# Fitting a helical minibinder to a beta-xylanase

The target site on this beta-xylanase poses a problem of mixed chemistry. Broad aromatic side chains lie among acids, bases and polar loops, so a binder has to cover greasy surfaces while finding partners for the charges and hydrogen-bonding groups beside them. Our candidate is a 63-residue minibinder that meets the enzyme mainly through its second helix. All structures and binding outcomes here are computed predictions, and none comes from an experiment.

Target sequence: MHKSKLHRLLLCLSIVLMSPFSLANETLSLKQAFSNDFYIGASLKAEFVDTSNHANKQLINREFNSVTSANMLKWGPLNPKANTFNFNSADNFVEFGALNNHYVVGHVLFWHNQTPKWVFQHNKHKLLNREQLLARMNERVKLLSKRYTNEIHAWDVVNETILSNGQWRNSKWIEIIGEDFAEQAFIIADKHLPKSTELIYNDFGMTAPGRRDAVVKMVKQMKAKGIRVDGIGMQAHWSLNSPSIAEIEKSIVAFANTGVDVHITELDIDVLPREKSQFGANTKLKLPMTKHNNPYADGLPQAVDMALAQRYKDIFELFLKHKKSIKRVTFWGVTDQDSWLNNWPIKGRTSYPLLFNRHGQAKAAYQQVIGLKKQPVASSTK

Starting binder: MTFDELLETMNRDQLDVHLYDQQRNLWYHVNYTAQDDDDPEDVEREKERLEENVQKVIEALEK

A model of the two together, with the target as the first chain:
């Protein structure tokens, strides 16, 4: 792909897409409603950008102004062997974002999951040493920076390296690099990526006090050393009943107080039960399908749909309260059909975690979220 | 610190989150790590290790 052709196409499309007259005559979309608050994004599967007439393309462009690569930029999917690169879907994703003037997020530079064994090995029997692995990290970022210089606006640099109790994950990254792994990752990212590219630390369970406090400490220490960290990502894989709004707010405030942007990076709301003990005994990751563990196979009851709508309303009221700190809210998928929660922790379930149904139609949750921009923010009533 | 020693440092809320974490690690291994070029014996050994880790957290939660 020639970057100069892509840059000229982006400029032309941006001008056309930003027509004030067209925006004034259409139904309010998410990206329009929250345009003064934060980016509204979705994660994209490769099939959304590899299929020329995929129905989700129109929905994505109408409703969202940010896109995250769901899989195609992870180390394993992109570079499964040392001499093998799967650039086709990654290029299509970046091109789609550029042509449609999206805030484009790369996911993820360094993670303990979906990283091939060869990354850590000299050969089958010998791990790399610290300096060899740092060099390999450097070559990954250098290559991605050279290929996508200005087309990727943010990167999840490090994902999930802190445990719920605040200790470092004992991953191959920590084993080989040491406890400064995250610092070295951000140094390498800053070395090769433009100063305008947002560098993010991303993690789940960010309302857990031990993890929250450790992330705050890490970011403060990195900033004190002059290491650039621009954002903290809360994955926000949440449920109907947890975490509470107060727990979420405590973490948003704590992360904002480090002086970086807060990103909500992978939002979905799980409405299905989780069978914790059954999962440990079944190595196939496919538990018996029962009405108990797949209660909504035939449709979402209205009461649950309204609970989901209220949950999303409460969450977005909180996000609006903190809009000066929150740069982006990204959903992990586009429609309920696309959600990983249909297959985790149990394959073949029917989940309803997002704002659009399996037919691409707006749900009650969508109406409650967008309705916040048609009325005064709830905090103004105090 | 060993896996077992780590579990001993965690309270119930931390163990609940850690169970989720270990279940995700097993899930990613089963669904994304079993590549054509990987040694099947190494893939199976790692799966068994991850299954054992999940079970250890379940047992810690039951205490």
């Amino acid at each position: 792909m020639h970057k100069s052709k892509l840059h000229r196409l982006l400029l032309c499309l941006s001008i056309v897409l930003m027509s004030p007259f067209s925006l004034a005559n259409e139904t309010l979309s998410l990206k329009q409603a929250f345009s003064n608050d934060f980016y509204i994004g979705a994660s994209l599967k490769a099939e959304f950008v590899d299929t020329s007439n995929h129905a989700n393309k129109q929905l994505i462009n109408r409703e969202f102004n940010s896109v995250t690569s769901a899989n195609m930029l992870k180390w394993g999917p992109l570079n499964p062997k040392a001499n093998t690169f799967n650039f086709n879907s990654a290029d299509n994703f970046v091109e789609f974002g550029a042509l449609n003037n999206h805030y484009v997020v790369g996911h993820v530079l360094f993670w303990h999951n979906q990283t091939p064994k060869w990354v850590f090995q000299h050969n089958k029997h010998k791990l790399l040493n610290r300096e060899q692995l740092l060099a390999r990290m450097n070559e990954r970022v250098k290559l991605l920076s050279k290929r996508y210089t200005n087309e990727i606006h943010a990167w999840d640099v490090v994902n999930e390296t802190i445990l719920s109790n605040g200790q470092w994950r004992n991953s191959k990254w920590i084993e080989i690099i040491g406890e400064d792994f995250a610092e070295q990752a951000f140094i390498i990212a800053d070395k090769h990526l433009p100063k305008s590219t947002e560098l993010i630390y991303n993690d789940f369970g960010m309302t857990a006090p031990g993890r929250r406090d450790a992330v705050v400490k890490m970011v403060k220490q990195m900033k004190a050393k002059g290491i650039r960290v621009d954002g903290i990502g809360m994955q926000a894989h949440w449920s109907l009943n947890s975490p509470s709004i107060a727990e979420i707010e405590k973490s948003i405030v704590a992360f904002a107080n480090t002086g970086v942007d807060v990103h909500i990076t992978e939002l979905d709301i799980d409405v299905l039960p989780r069978e914790k003990s059954q999962f440990g005994a079944n190595t196939k990751l496919k538990l018996p399908m029962t009405k108990h563990n797949n209660p909504y196979a035939d449709g979402l009851p209205q009461a649950v749909d309204m609970a989901l709508a209220q949950r999303y309303k409460d969450i977005f009221e909180l996000f609006l309260k903190h809009k000066k700190s929150i740069k982006r809210v990204t959903f992990w998928g586009v429609t309920d059909q696309d959600s990983w929660l249909n297959n985790w922790p149990i394959k073949g379930r029917t989940s309803y975690p997002l704002l659009f149904n399996r037919h691409g139609q707006a749900k009650a949750a969508y109406q409650q979220v967008i309705g916040l921009k048609k009325q005064p923010v709830a905090s103004s009533t105090k | 610190m060993t896996f077992d020693e780590l579990l001993e440092t965690m309270n119930r809320d931390q163990l609940d989150v850690h169970l989720y974490d270990q279940q995700r690690n097993l899930w990613y291994h089963v669904n994304y790590t079993a590549q054509d070029d990987d040694d099947p014996e190494d893939v199976e050994r790692e799966k068994e290790r991850l299954e054992e880790n999940v079970q250890k957290v379940i047992e810690a939660l039951e205490k």

In each round, a script makes a substitution in the template, meaning the best design so far.

## The middle of helix 2

Round 1 makes Arg24→Phe in the binder, and predicted affinity is far lower. The arginine forms a salt bridge with the target's Glu160 while lying against Trp344. Phenylalanine still meets Trp344 and adds Trp340, but it has no charge to offer the glutamate. Nearby packing changes too, with the binder's Tyr20 leaving target Phe204 and its Trp27 leaving Trp340. An aromatic ring appears to be poor compensation for the salt bridge, even among tryptophans. Arg24 stays.

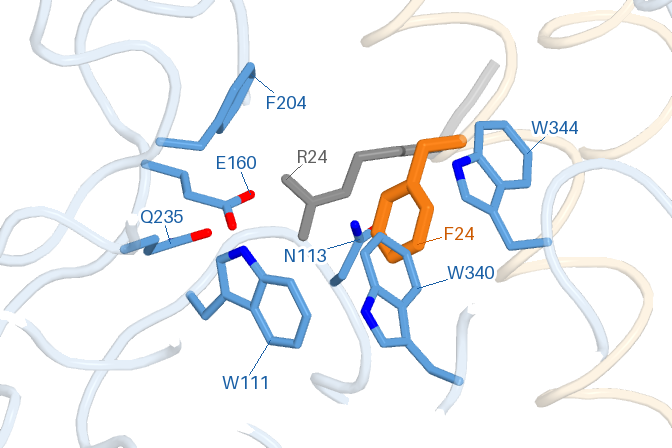
Arg24→Phe, with the old side chain in gray, the new one in orange, and target residues including Glu160, Trp340 and Trp344 in blue. Dashes in these pictures mark polar contacts in a single prediction; only those that persist from model to model count as bonds in the text.

In round 2, Tyr28→Glu is strongly disfavored by the calculation. A turn further along the helix, the tyrosine rests against the target's Trp111, Asn113 and Gln114. Of these, glutamate keeps only Asn113, to which it hydrogen-bonds, and it brings a negative charge close to target Glu160. The binder shifts, and helix 1 loses contacts with the target's Leu163 and Asn165. Lost packing and charge repulsion probably both contribute, and the substitution is dropped.

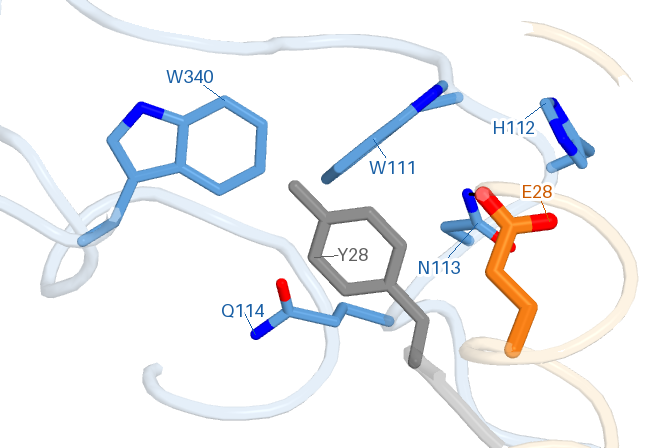
Tyr28→Glu beside the target's Trp111, His112, Asn113 and Gln114.

## The loop after helix 2

Round 3 tries Asp37→Leu, which is predicted to bind worse. The aspartate forms a salt bridge with the target's Lys81. Leucine cannot do that, and in a shifted pose it lies against target Lys117 instead, while the binder's Trp27 loses touch with Trp340. The template keeps its aspartate.

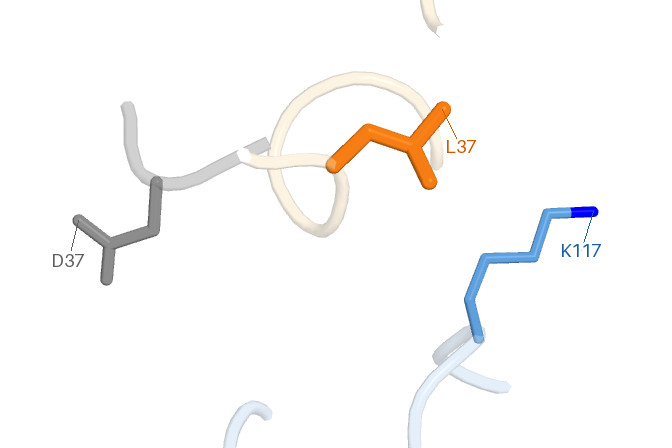
Asp37→Leu near the target's Lys117, with the old binder laid onto the new pose.

With Asp37→His in round 4, the modelled interface deteriorates sharply. Again the Lys81 salt bridge disappears and the binder moves. Histidine ends up against the target's Leu127 and Lys172, and the contacts of helix 1 are rearranged. Taken together, the leucine and histidine results suggest that the aspartate helps position the starting design, which remains the template.

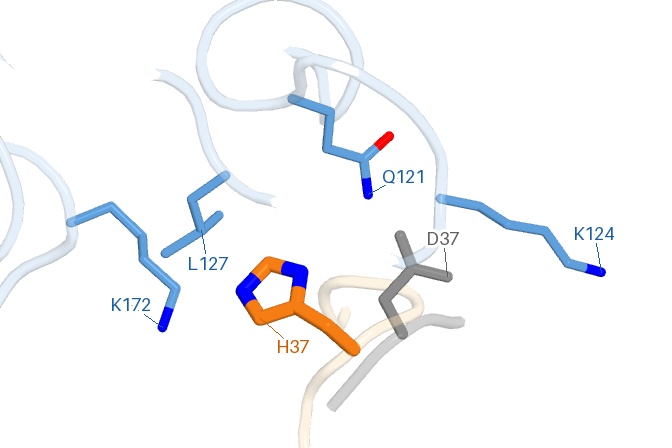
Asp37→His with the target's Gln121, Lys124, Leu127 and Lys172, the old binder superimposed on the new pose.

## Around the target's Ser164 loop

Round 5 brings Met1→Leu, and predicted affinity is about the same. At the binder's N-terminus, methionine leans on the target's Gln167, whereas the shorter, branched leucine only grazes Asn170. The Gln167 contact seems to be worth little. Met1 is retained.

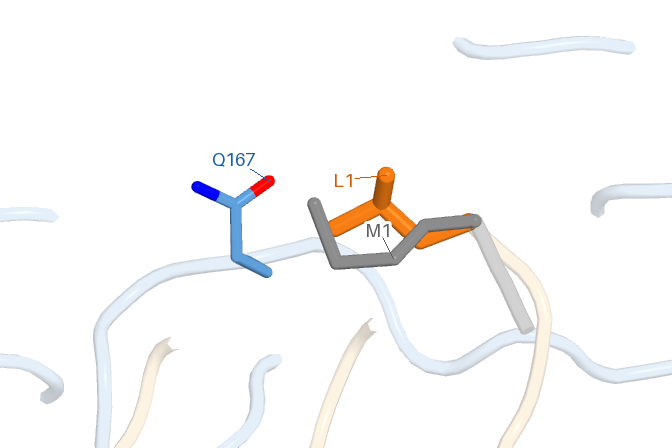
Met1→Leu next to the target's Gln167.

Val17→Leu, in round 6, is favored by the calculation. This helix 2 residue touches the target's Ser164 both before and after, so the immediate contacts do not explain the gain. Leucine reaches further than valine and generally suits a helix better, and either property could help. The Leu17 design becomes the template.

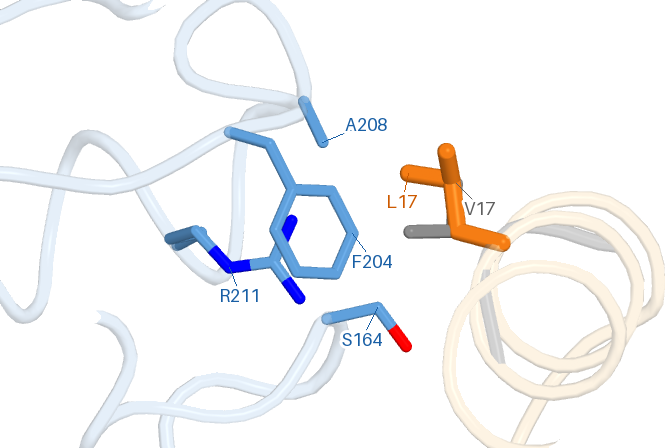
Val17→Leu among the target's Ser164, Phe204, Ala208 and Arg211.

Round 7 makes Gln14→Asp, with no appreciable change in predicted binding. Near the start of helix 2, both residues make a backbone hydrogen bond to the target's Ser164 and sit against Asn165. Aspartate exchanges glutamine's packing on Ser164 for a further hydrogen bond to it. The trade looks even, perhaps because an acid pays to shed water before it can bond to a partner. Gln14 stays.

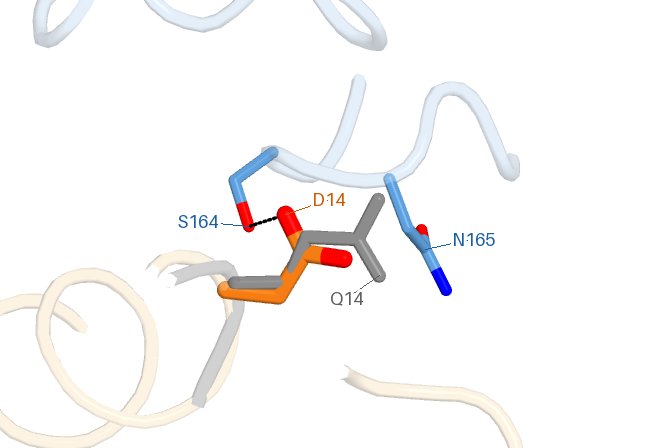
Gln14→Asp facing the target's Ser164 and Asn165.

## The polar flanks

The calculation is indifferent to Tyr32→Phe in round 8. Either ring, late in helix 2, lies against the target's Gln114, so the hydroxyl appears dispensable. The salt bridge from binder Asp37 to target Lys81 also disappears without an evident penalty, a warning that its loss may not be the whole explanation for rounds 3 and 4. The template keeps Tyr32.

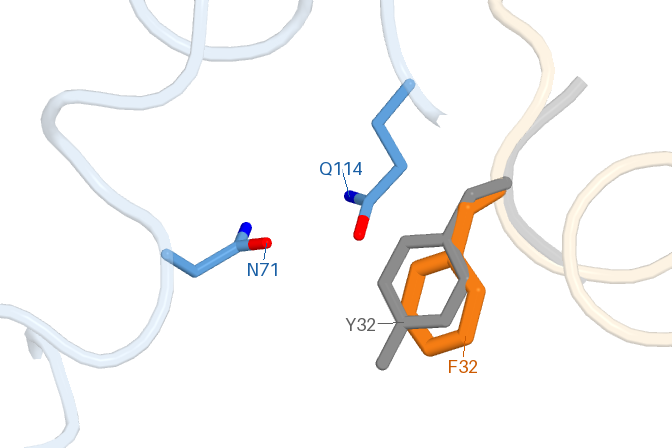
Tyr32→Phe with the target's Asn71 and Gln114.

Round 9 introduces Thr9→Ser in helix 1, and the design is predicted to bind about as well as before. Both side chains carry a hydroxyl, and both residues hydrogen-bond to the target's Asn165. Threonine's methyl group seems to add little, but serine brings no gain and is not adopted.

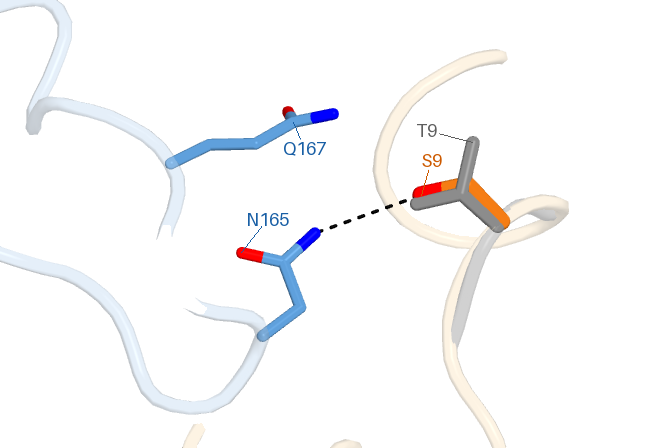
Thr9→Ser near the target's Asn165 and Gln167.

Predicted affinity also holds steady for Asp16→Val in round 10. In the current template's model, this helix 2 aspartate only brushes the target's Arg274, although it pairs with Lys276 in the starting model. Valine makes no lasting contact with the target. The acid apparently contributes little here, and the template is unchanged.

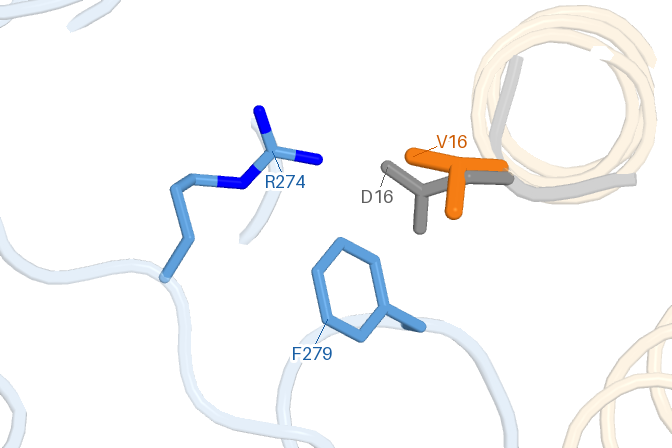
Asp16→Val with the target's Arg274 and Phe279.

Round 11 returns to the N-terminus with Met1→Glu, which is neither favored nor disfavored by the calculation. Methionine's packing against target Gln167 dwindles to a glancing touch. Since a hydrophobic and an acidic replacement make equally little difference, this position looks permissive. Methionine remains.

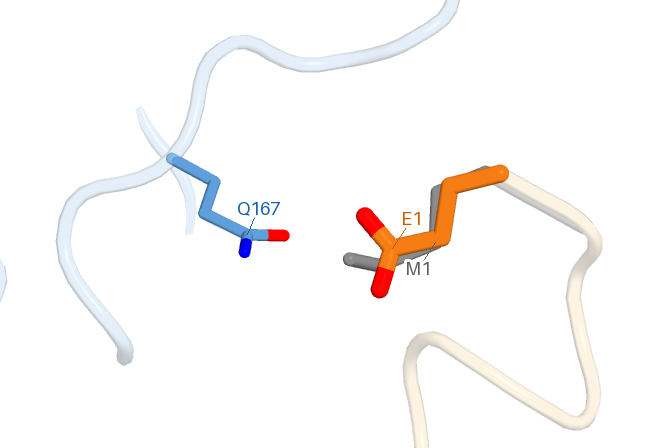
Met1→Glu beside the target's Gln167.

## Packing against Trp111 and Leu163 of the target

In round 12, Tyr28→Ile leaves predicted binding essentially level. Isoleucine preserves the tyrosine's contacts with the target's Trp111, Asn113 and Gln114. Set beside the glutamate of round 2, this suggests that the position needs uncharged bulk, which does not have to be aromatic. Tyr28 is kept.

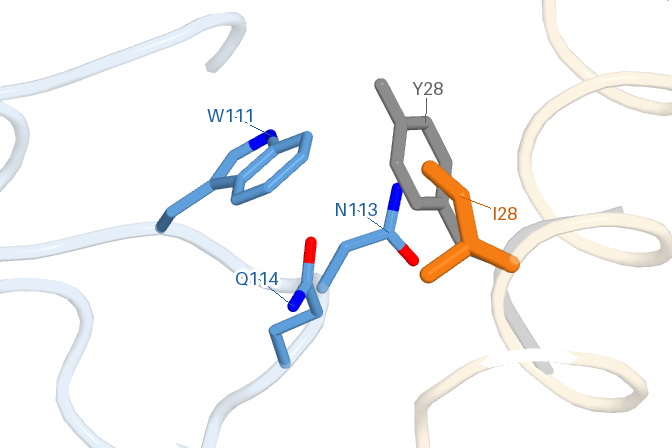
Tyr28→Ile against the target's Trp111, Asn113 and Gln114.

Round 13 makes Leu6→Tyr in helix 1, and predicted affinity is lower. Leucine rests on the target's Leu163. Tyrosine keeps that contact, reaches Gln167 and Asn170, and hydrogen-bonds to the backbone of Trp168. Elsewhere, however, the binder's Met1, Gln23 and Asp37 lose their respective interactions with Gln167, Trp344 and Lys81. Accommodating the larger ring may cost more than its new contacts return, though the cause is uncertain. Leu6 stays.

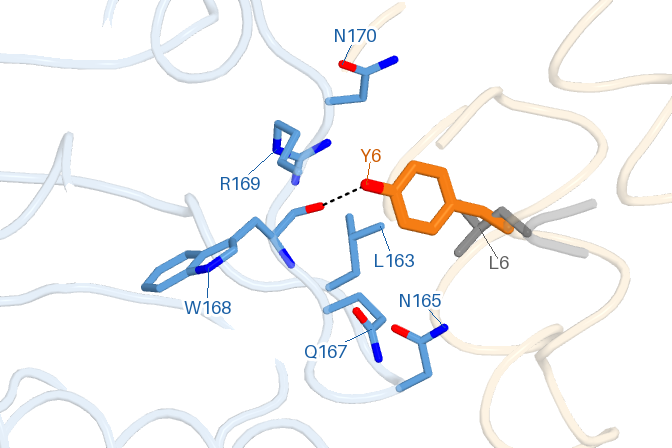
Leu6→Tyr with the target's Leu163, Gln167, Trp168 and Asn170.

## The C-terminal tip of helix 2

With Asp36→Tyr in round 14, the modelled interface improves. Aspartate hardly reaches the target's Lys81, whereas tyrosine spreads across Gly76, Pro77, Pro80 and Pro116. Proline rings and the exposed backbone of glycine make good surfaces for an aromatic face, which plausibly explains the gain. The binder's Thr33 also settles against target Gln114 and hydrogen-bonds to its backbone, while Asp37 gives up its salt bridge. Tyr36 joins Leu17 in the template.

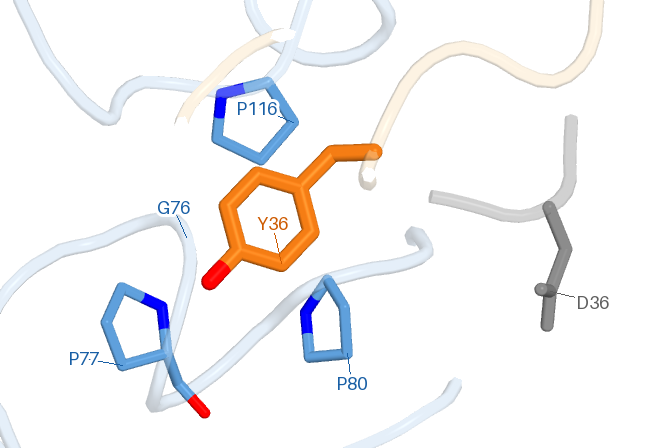
Asp36→Tyr at the target's Gly76, Pro77, Pro80 and Pro116, with the old binder laid onto the new pose.

Round 15 tests Tyr36→Trp, and the two designs are predicted to bind about equally. Tryptophan covers the same glycine and prolines and extends to target Gln114, but the binder's Thr33 stops packing against that residue. Tyrosine's ring seems large enough for this patch, and it is retained.

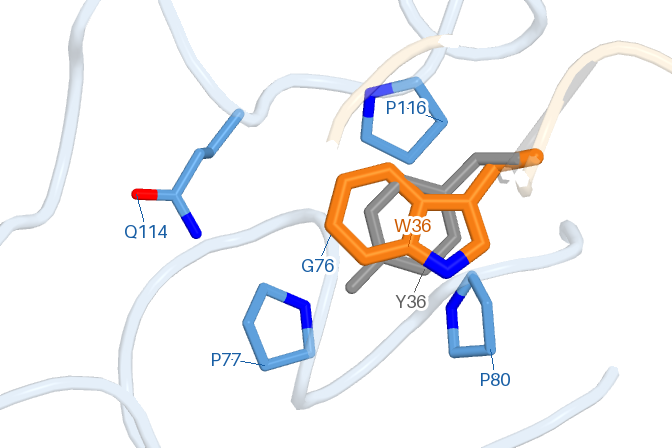
Tyr36→Trp with the target's Gly76, Pro77, Pro80, Gln114 and Pro116.

## The interface as a whole

The best design carries Val17→Leu/Asp36→Tyr and is predicted to bind far better than the start. Its interface is modelled with confidence. In that model, Leu17 touches the target's Phe204 and Gly205 as well as Ser164, which fits the idea that its extra reach matters.

Final binder: MTFDELLETMNRDQLDLHLYDQQRNLWYHVNYTAQYDDDPEDVEREKERLEENVQKVIEALEK

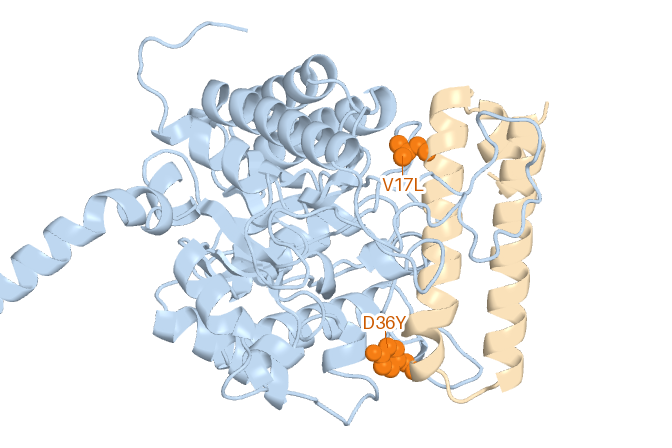
The final complex, with the target in pale blue, the binder in pale orange, and the substituted side chains Leu17 and Tyr36 as orange spheres.

The predictions favor a helix that combines matched charges with broad packing. The binder's Arg24 pairs with target Glu160, and its Asp21 with Arg169. Its Tyr20 and Trp27 together cover the target's Phe204, Trp340 and Trp344, while its Asn25 hydrogen-bonds to His112 and Asn113. Of these binder positions only 24 is tested by substitution, so the others' roles rest on modelled contacts alone.

Around that core, the calculations prefer leucine to valine at 17, accept tyrosine or isoleucine at 28, and favor an aromatic ring at 36 to cover the prolines. Positions 1, 9, 14, 16 and 32 tolerate the replacements tried. The predictions argue against trading Arg24's charge for a phenyl ring, placing an acid at 28 near the target's Glu160, replacing Asp37 with leucine or histidine, and enlarging Leu6 to tyrosine.